Designing a minibinder against a Bacteroidota hypoxanthine phosphoribosyltransferase

The target is hypoxanthine phosphoribosyltransferase, a purine salvage enzyme, from Bacteroidota.

Target sequence: MEPRTVTLHDCDFDTYICEEEIIAHITMMGEQLDKDYADKNPLFLAVLNGSFMFAADLMKRISIASEISFIRLSSYKDMQSTGTVKEILGLSEEVKGRHVVVLEDIVDTGHTVHGLLQQLEAKEPASLEVATLLLKPDCLQHDLKIRYVAKSIPNDFVVGYGLDYNGLGRNLRDIYKIVS

The starting binder had 71 residues in three helices: NEYEEEEKRKLKEFEEALEKYKKAKEEGDEEAAEKYKKKLKNAMLKTPRGGLAAYFKKAYGEILEEAAKQQ

A model of the two together, with the target as the first chain:
């Protein structure tokens, strides 16, 4: 049983979204993706590091033929200097002509996702969409349309289920919200 | 544009607080060091993901690591 409150470094966090609710949302999303991408062999692109739990649980709920690859986004300064998201791991598969779904743990301003989508669009995929576990709609910029959203939340700092506070908390099964 | 100007302002304020934090630590002024540490923490927690957040997290993370080593 996960504790109600956890301390990470110098902050306390209370349970906010339990594992059961997270899995229920992911199950519904998997069902919708199965329908939308039937016979399209979609390529899922999971954005490291935070999406690893979301991606793992989502792929368990995808019943159609599909592929997954992982990418790592560059720092803010790298994006400012190049205007594009810098790949560290590189894409292991050709994007051209593929039905691509980007997997994110959380989207707030959407700045990093926007840069990634621009880079991917330049590679001429057959389609390009985003699936995120969490969305902060009040923070969203760039007039982005996020097709698949498991849960919208207020502008609170959260950890757990892949999300961290300075390296800690990614392994928590629940999502926690900062108290202080 | 206003967005870029606000980011520049946030970055400048963060770096000024970071410099003052470092100076307070060097001088042994624990009260001032705690004041600026709180400012840095709040800036990091309130900054949206992406953009400045990675830089603020790294800078504050170094403060957390330094504090752990002092034990």
């Amino acid at each position: 049983m996960e504790p109600r409150t956890v301390t990470l470094h110098d902050c306390d966090f209370d349970t906010y979204i339990c594992e059961e609710e997270i899995i229920a949302h992911i199950t519904m999303m998997g069902e919708q993706l199965d329908k939308d991408y039937a016979d399209k062999n979609p390529l899922f692109l999971a954005v490291l590091n935070g999406s690893f739990m979301f991606a793992a649980d989502l792929m368990k709920r995808i019943s159609i033929a599909s592929e997954i690859s992982f990418i790592r986004l560059s720092s803010y300064k790298d994006m400012q200097s190049t205007g594009t998201v810098k790949e560290i791991l590189g894409l292991s598969e050709e994007v051209k002509g593929r039905h691509v779904v980007v997997l994110e743990d959380i989207v707030d301003t959407g700045h990093t996702v926007h840069g990634l989508l621009q880079q991917l669009e330049a590679k001429e995929p057959a389609s390009l969409e985003v699936a995120t576990l969490l969305l902060k709609p009040d923070c969203l910029q760039h007039d982005l349309k996020i097709r698949y959203v498991a849960k919208s939340i207020p502008n609170d700092f959260v950890v757990g289920y892949g999300l961290d506070y300075n390296g800690l908390g990614r392994n928590l099964r629940d999502i926690y919200k900062i108290v202080s | 544009n206003e967005y870029e100007e606000e980011e520049k302002r946030k970055l400048k304020e963060f770096e000024e607080a970071l410099e003052k934090y470092k100076k307070a630590k060097e001088e042994g002024d624990e009260e001032a060091a705690e004041k600026y540490k709180k400012k840095l923490k709040n800036a990091m927690l309130k900054t949206p993901r992406g953009g400045l957040a990675a830089y603020f997290k790294k800078a504050y993370g170094e403060i957390l690591e330094e504090a752990a080593k002092q034990q």

The site combined target loops around Asp10, Ile106 to Thr109 and Phe157 to Asn166 with a helix carrying Tyr76. All structures and binding effects here are computed, not measured, and may be mistaken. Each mutant was built from and compared with the current lead, initially the starting binder.

1. G50N/Y60F changed the binder's loop residue Gly50, which grazed the target's Thr112, and Tyr60 in helix 3, which hydrogen-bonded to the target's Asp10. The mutant came out behind in the prediction, with no reliable placement. Phenylalanine lacks the hydroxyl for that bond, though a larger residue in the loop may also have mattered.

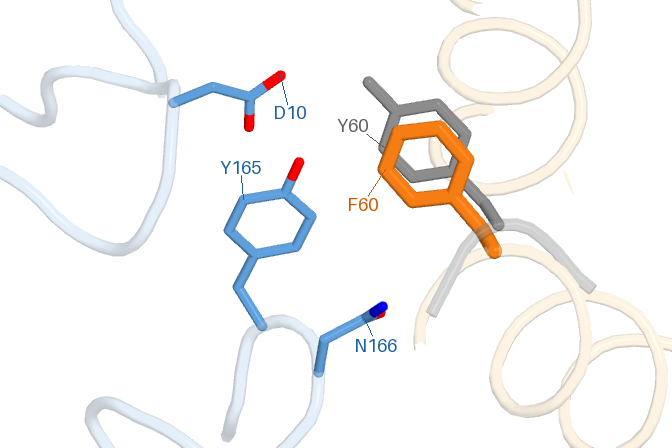
Y60F near the target's Asp10, Tyr165 and Asn166, with the old side chain gray, the new one orange and target residues blue. Dashes in these pictures mark polar contacts in a single prediction; the text counts only contacts that most of the models share.

2. M44Q/Y60V replaced Met44, which lay against the target's Tyr165 from helix 2, and Tyr60, the partner of the target's Asp10. By the model, this mutant was less likely to bind. Its position was uncertain. Valine cannot hydrogen-bond through its side chain, and glutamine is more polar than methionine, so either could have contributed.

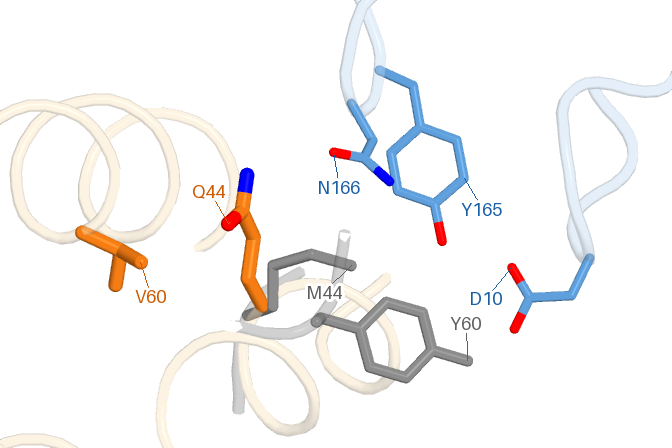
M44Q and Y60V with the target's Asp10, Tyr165 and Asn166.

3. R49W/K57T removed the loop's Arg49, which formed salt bridges with the target's Glu104 and Asp105 and hydrogen bonds with Ile106, Asp108 and Thr109. Lys57 in helix 3 had bonded through its backbone to the target's Asn166. Predicted affinity stayed about level. Trp49 kept the backbone bond to Asp108 and rested against that residue and the target's Phe157, while Thr57 only brushed Asn166 and the binder's Leu64 lost touch with it. Aromatic packing may have offset the lost polar contacts. The lead was retained.

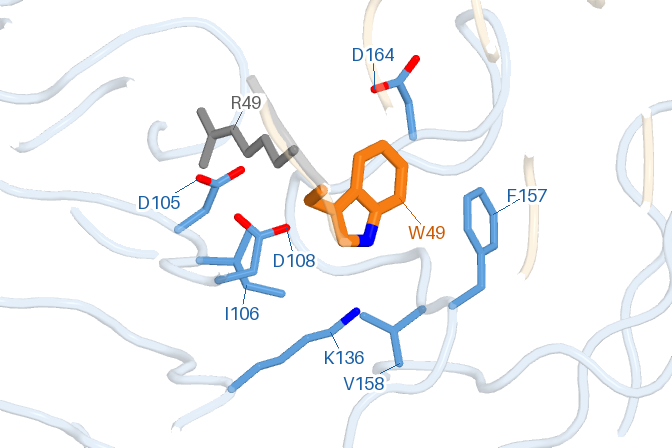
R49W among target residues including Asp105, Ile106, Asp108 and Phe157.

4. F56Y/I63M altered two helix 3 residues with no lasting target contact. The pair was expected to reduce affinity, and no dependable binding mode emerged. The contacts do not explain this result.

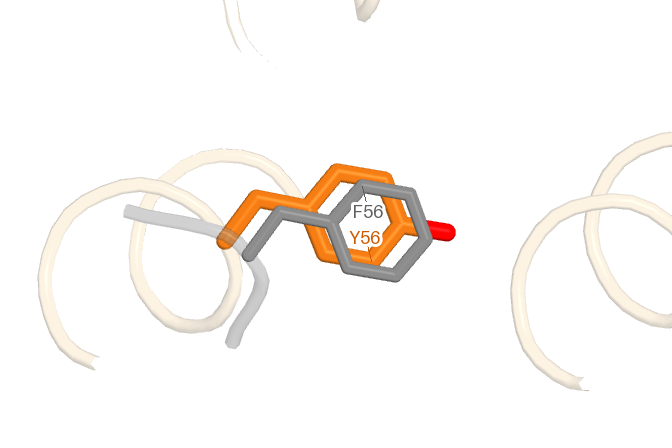
F56Y, with no target residue close enough to draw.

5. Y3K/E7K/K41R/P48F involved Tyr3, against the target's Gln141; Glu7, without a steady partner; Lys41, salt-bridged and hydrogen-bonded to the target's Asp10; and Pro48, against the target's Thr109. In the prediction it fell behind the lead and could not be placed with confidence. Losing proline may have loosened the loop, but four substitutions left the cause open.

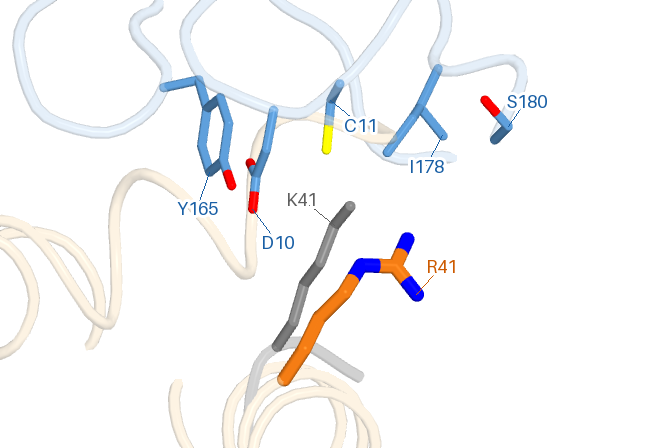
K41R laid onto the earlier design's pose, near the target's Asp10, Cys11 and Tyr165.

6. K41H/L45Y/G51V/L64Y changed Lys41, paired with the target's Asp10, and Leu45, set against the target's Phe157 and Ile178. Gly51 had skimmed the target's Tyr76 and His111, and Leu64 had met its His9, Asp10 and Asn166. The model judged binding less likely and found no trustworthy arrangement. Histidine, usually neutral, is a poor salt-bridge partner, and the three larger side chains may have crowded the interface.

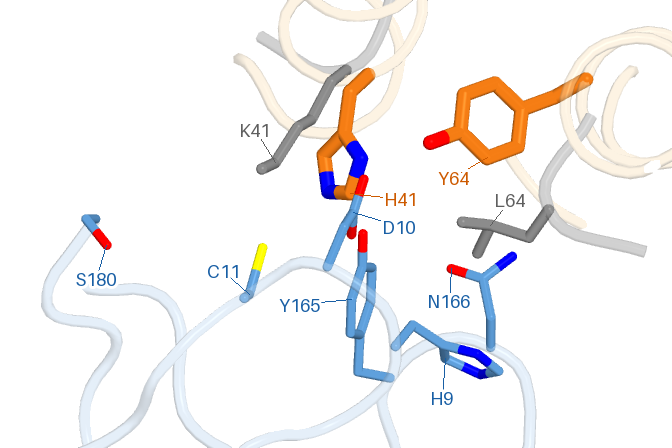
L64Y and K41H laid onto the earlier design's pose, near the target's His9, Asp10 and Asn166.

7. G50S/K57Q replaced Gly50, at the edge of the target's Thr112, and Lys57, whose backbone bonded to the target's Asn166. This mutant came out ahead in the prediction and became the current lead. The binder shifted: Gln57 hydrogen-bonded to the backbone of Asn166, and Ser50 lightly touched the target's Lys86 and Thr112. The binder's Arg49 lost its bridge to the target's Glu104 but gained contact with Leu163. Glutamine's amide suits an exposed backbone and plausibly helped, although neither substitution was tested alone.

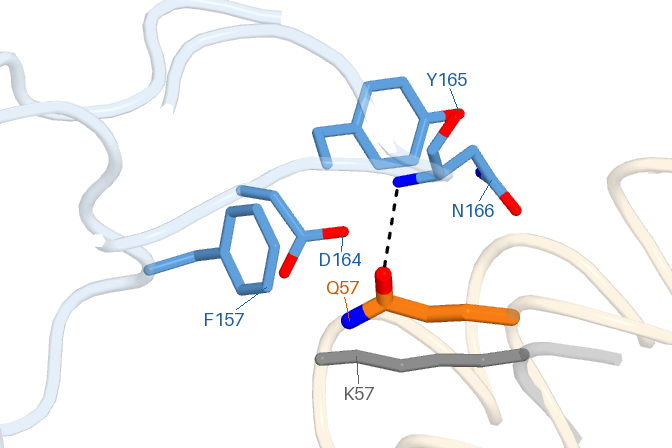
K57Q with the target's Phe157, Asp164, Tyr165 and Asn166.

8. E6L/M44Q/G51A/Y60D changed Glu6, which brushed the target's Gln141, and Gly51, which brushed its Tyr76, Lys86 and Thr112. Met44 and Tyr60 had engaged the target's Tyr165 and Asp10, respectively. A large reduction in affinity was expected, and the complex was poorly defined. Aspartate at 60 would replace a hydrogen-bond donor with a like charge near Asp10, one plausible cause among several.

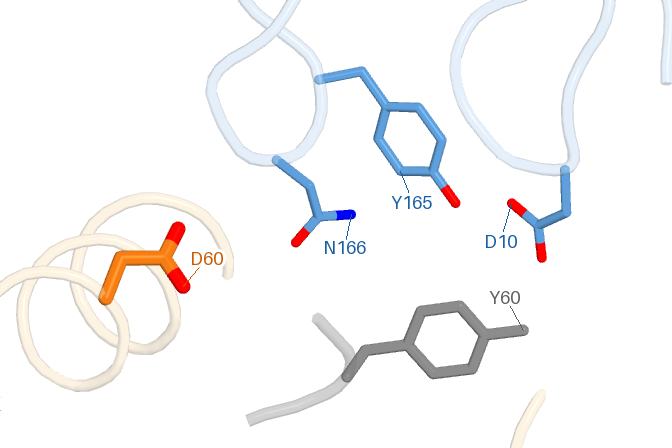
Y60D laid onto the earlier design's pose, with the target's Asp10, Tyr165 and Asn166.

9. P48K/G61N replaced Pro48, now against the target's Asp108 and Thr109, and Gly61, just touching the target's Asn166. Binding was far less likely, by the model, which settled on no clear placement. As in mutant 5, the loop may have missed proline's rigidity; alternatively, position 61 had little room.

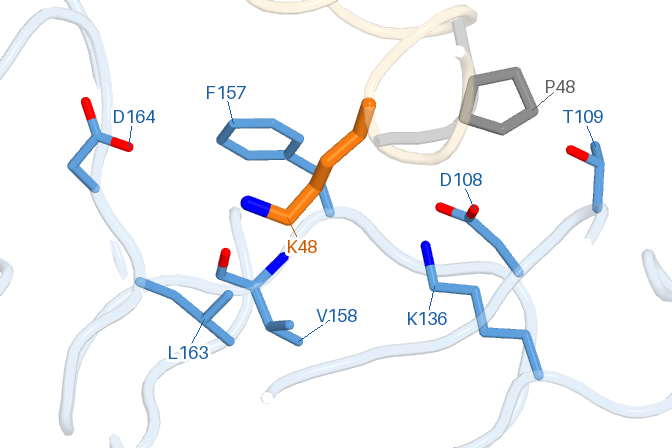
P48K laid onto the earlier design's pose, near the target's Asp108, Thr109 and Phe157.

10. E6S/M44V shortened Glu6, marginally in contact with the target's Gln141, and Met44, beside the target's Tyr165. The prediction was essentially unchanged, so the lead stayed. Ser6 had no steady partner, Val44 still met Tyr165, and the binder's Leu45 gained contacts with the target's Cys11 and Tyr165. Methionine's length appeared dispensable.

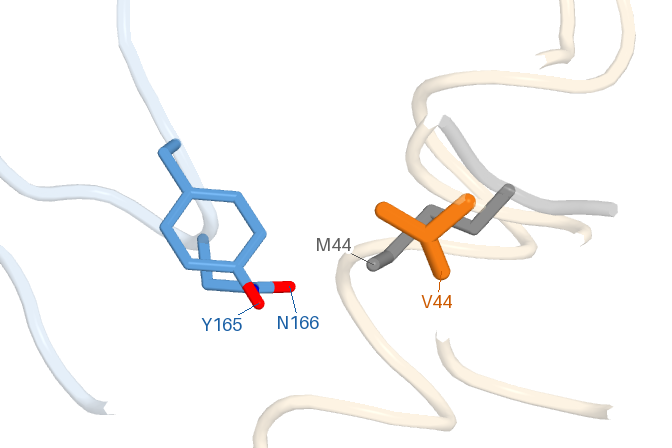
M44V with the target's Tyr165 and Asn166.

11. E7S/Q57Y changed Glu7, which skimmed the target's Gly83 and His111, and Gln57, bonded to the backbone of the target's Asn166. It finished far behind in the prediction, without a credible docking position. A rigid ring probably could not reproduce the amide's bond, though the helix 1 substitution could not be excluded.

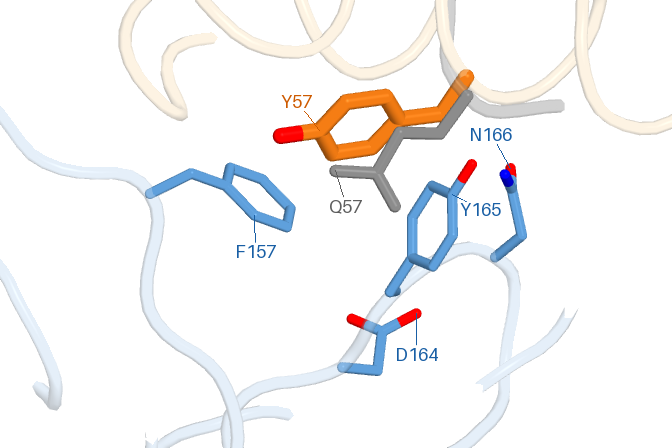
Q57Y beside the target's Phe157, Asp164, Tyr165 and Asn166.

12. Y3R/Y60R put arginines in place of Tyr3, lying on the target's His111 and Gln141, and Tyr60, bonded to the target's Asp10. The substitutions were expected to reduce affinity sharply, and the binder's location became uncertain. Arginine could in principle pair with Asp10, so tyrosine's shape at either position may have mattered more than added charge.

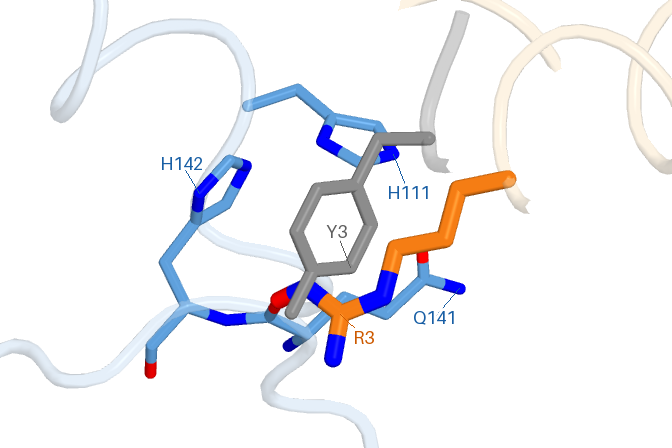
Y3R with the target's His111, Gln141 and His142.

13. S50G/G51A restored glycine at 50 and added a methyl group at the start of helix 3. Ser50 and Gly51 had both grazed the target's Lys86 and Thr112, and Gly51 also its Tyr76. The model rated this mutant more likely to bind, making it the current lead. Ala51 now sat against Tyr76, while Gly50 only brushed Thr112. The methyl probably filled a small gap and steadied the helix, though the restored glycine may have helped too. Alanine's presence in mutant 8 showed how companions can obscure a usable substitution.

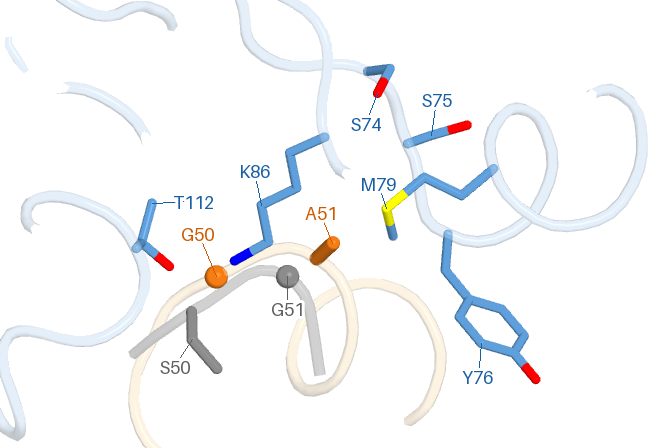
G51A and S50G with target residues including Tyr76, Lys86 and Thr112.

14. A51V/Q57Y enlarged Ala51, against the target's Tyr76, and Gln57, which both touched and hydrogen-bonded to the target's Asn166. The prediction put it well behind the lead, with no reliable complex. Each substitution had already appeared in a losing mutant, suggesting that branching at 51, a ring at 57, or both fitted poorly.

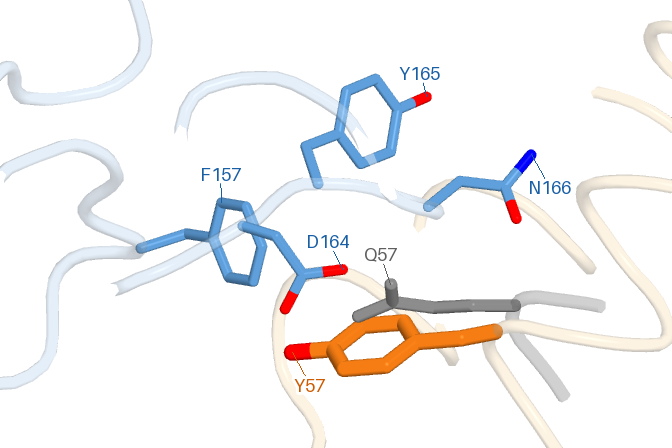
Q57Y near the target's Asp164, Tyr165 and Asn166.

15. M44A/A54D/F56L/K58E changed Met44, on the target's Tyr165; Ala54 and Phe56, neither in steady contact; and Lys58, which just reached the target's Asn166. The combination was expected to enhance affinity and became the current lead. Glu58 formed a salt bridge with the target's Lys77, which the binder's Tyr55 now also touched. Ala44 and Leu56 had no steady partners, and the binder's Leu45 exchanged the target's Ile178 for Tyr165. Asp54 lay near the target's Asp164, a potentially repulsive pairing. The charge reversal at 58 was a plausible source of the gain, but was not isolated.

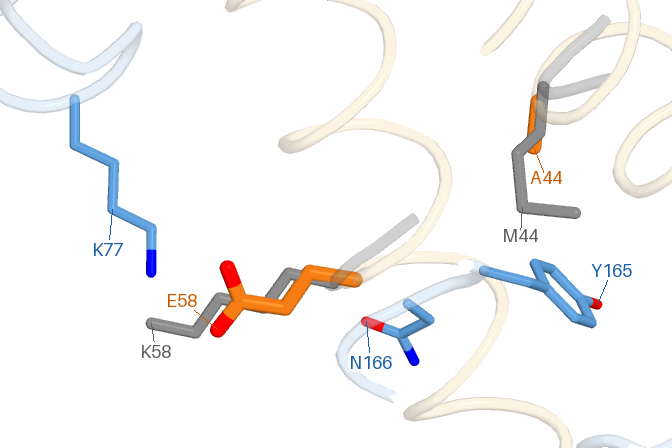
K58E and M44A with the target's Lys77, Tyr165 and Asn166.

16. L45A/Y55E/Y60F/G61I altered Leu45, against the target's Phe157 and Tyr165; Tyr55, against its Tyr76 and Lys77; Tyr60, bonded to its Asp10; and Gly61, skimming its Asn166. This mutant was much less likely to bind, by the model, and had no well-defined placement. It stripped away nonpolar surface and a hydroxyl while adding bulk at 61, so several losses may have accumulated.

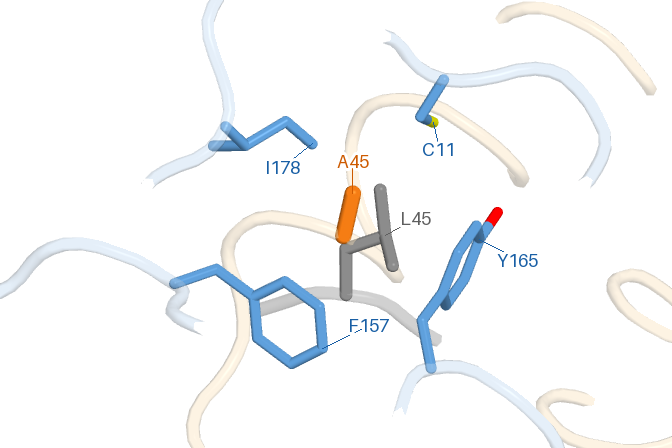
L45A with the target's Cys11, Phe157, Tyr165 and Ile178.

17. R49Y/Q57Y replaced two well-connected residues. By now Arg49 lay against the target's Ile106, Phe157 and Leu163, hydrogen-bonded to Asp108, Val158 and Asp164, and formed a salt bridge with Asp164. Gln57 met the target's Tyr165 and bonded to Asn166. Expected affinity dropped steeply, and no convincing pose remained. Tyrosine cannot supply arginine's charge, but tryptophan at 49 had been tolerated in mutant 3, whereas Q57Y accompanied three large losses and was the stronger suspect.

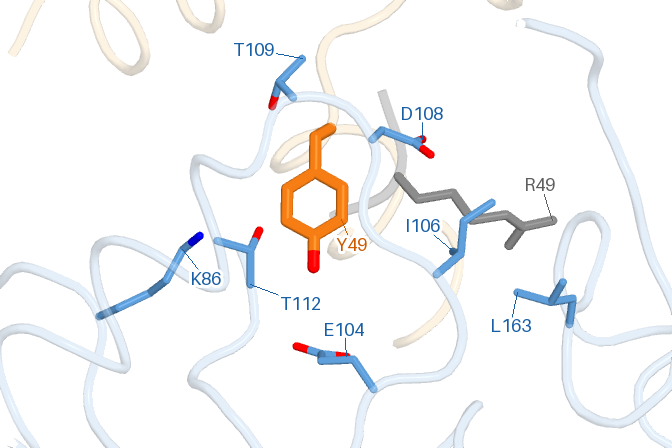
R49Y laid onto the earlier design's pose, near the target's Ile106, Asp108 and Leu163.

18. E13D/E27A changed two helix 1 glutamates with no persistent target contact. By the model, binding was about as likely as before. Neither new residue found a partner, consistent with positions away from the interface, and the lead was kept.

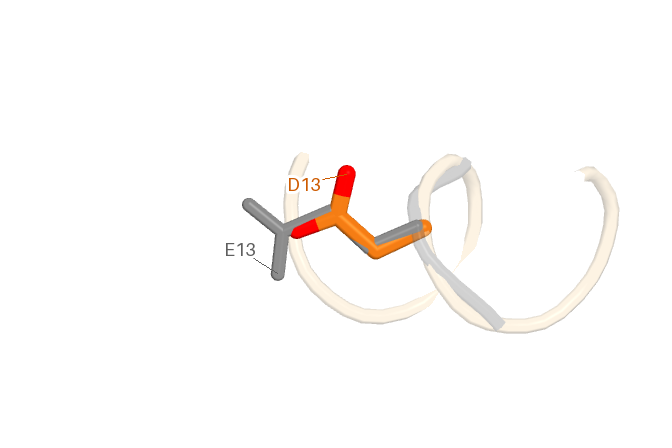
E13D, with no target residue near enough to draw.

The best design was mutant 15, carrying M44A/G51A/A54D/F56L/K57Q/K58E relative to the start. It came out far ahead of the starting binder in the prediction, with a confidently modelled interface.

Final sequence: NEYEEEEKRKLKEFEEALEKYKKAKEEGDEEAAEKYKKKLKNAALKTPRGALADYLQEAYGEILEEAAKQQ

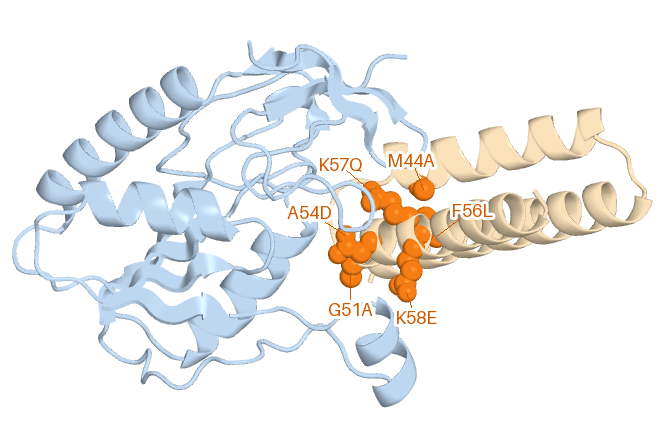
The final complex, with the target pale blue, the binder pale orange and side chains that differ from the start as orange spheres.

The predictions favor a binder that engages three parts of this target. At the target's Asp10, they favor a positive charge from Lys41 and a hydroxyl-bearing ring from Tyr60, supported by Leu64. Along the target's Phe157 to Asn166 stretch, they favor nonpolar Leu45, Arg49 reaching Asp164 and nearby backbone, and an amide at 57 for Asn166, with Pro48 resting on the neighboring Thr109. At the target's Tyr76 and Lys77, they favor a small Ala51, nonpolar or aromatic packing from Leu11, Leu52 and Tyr55, and a negative charge at 58. The binder's Tyr3 adds a contact with the target's His111.

Binder positions 13, 27 and 44 appeared permissive of smaller side chains, while Asp54 remained a possible liability beside the target's Asp164. The predictions argue against tyrosine at 57, valine at 51, larger residues at 61, and replacing Pro48 or Tyr60. Because every mutant combined substitutions, these preferences are inferences about individual positions that still need testing.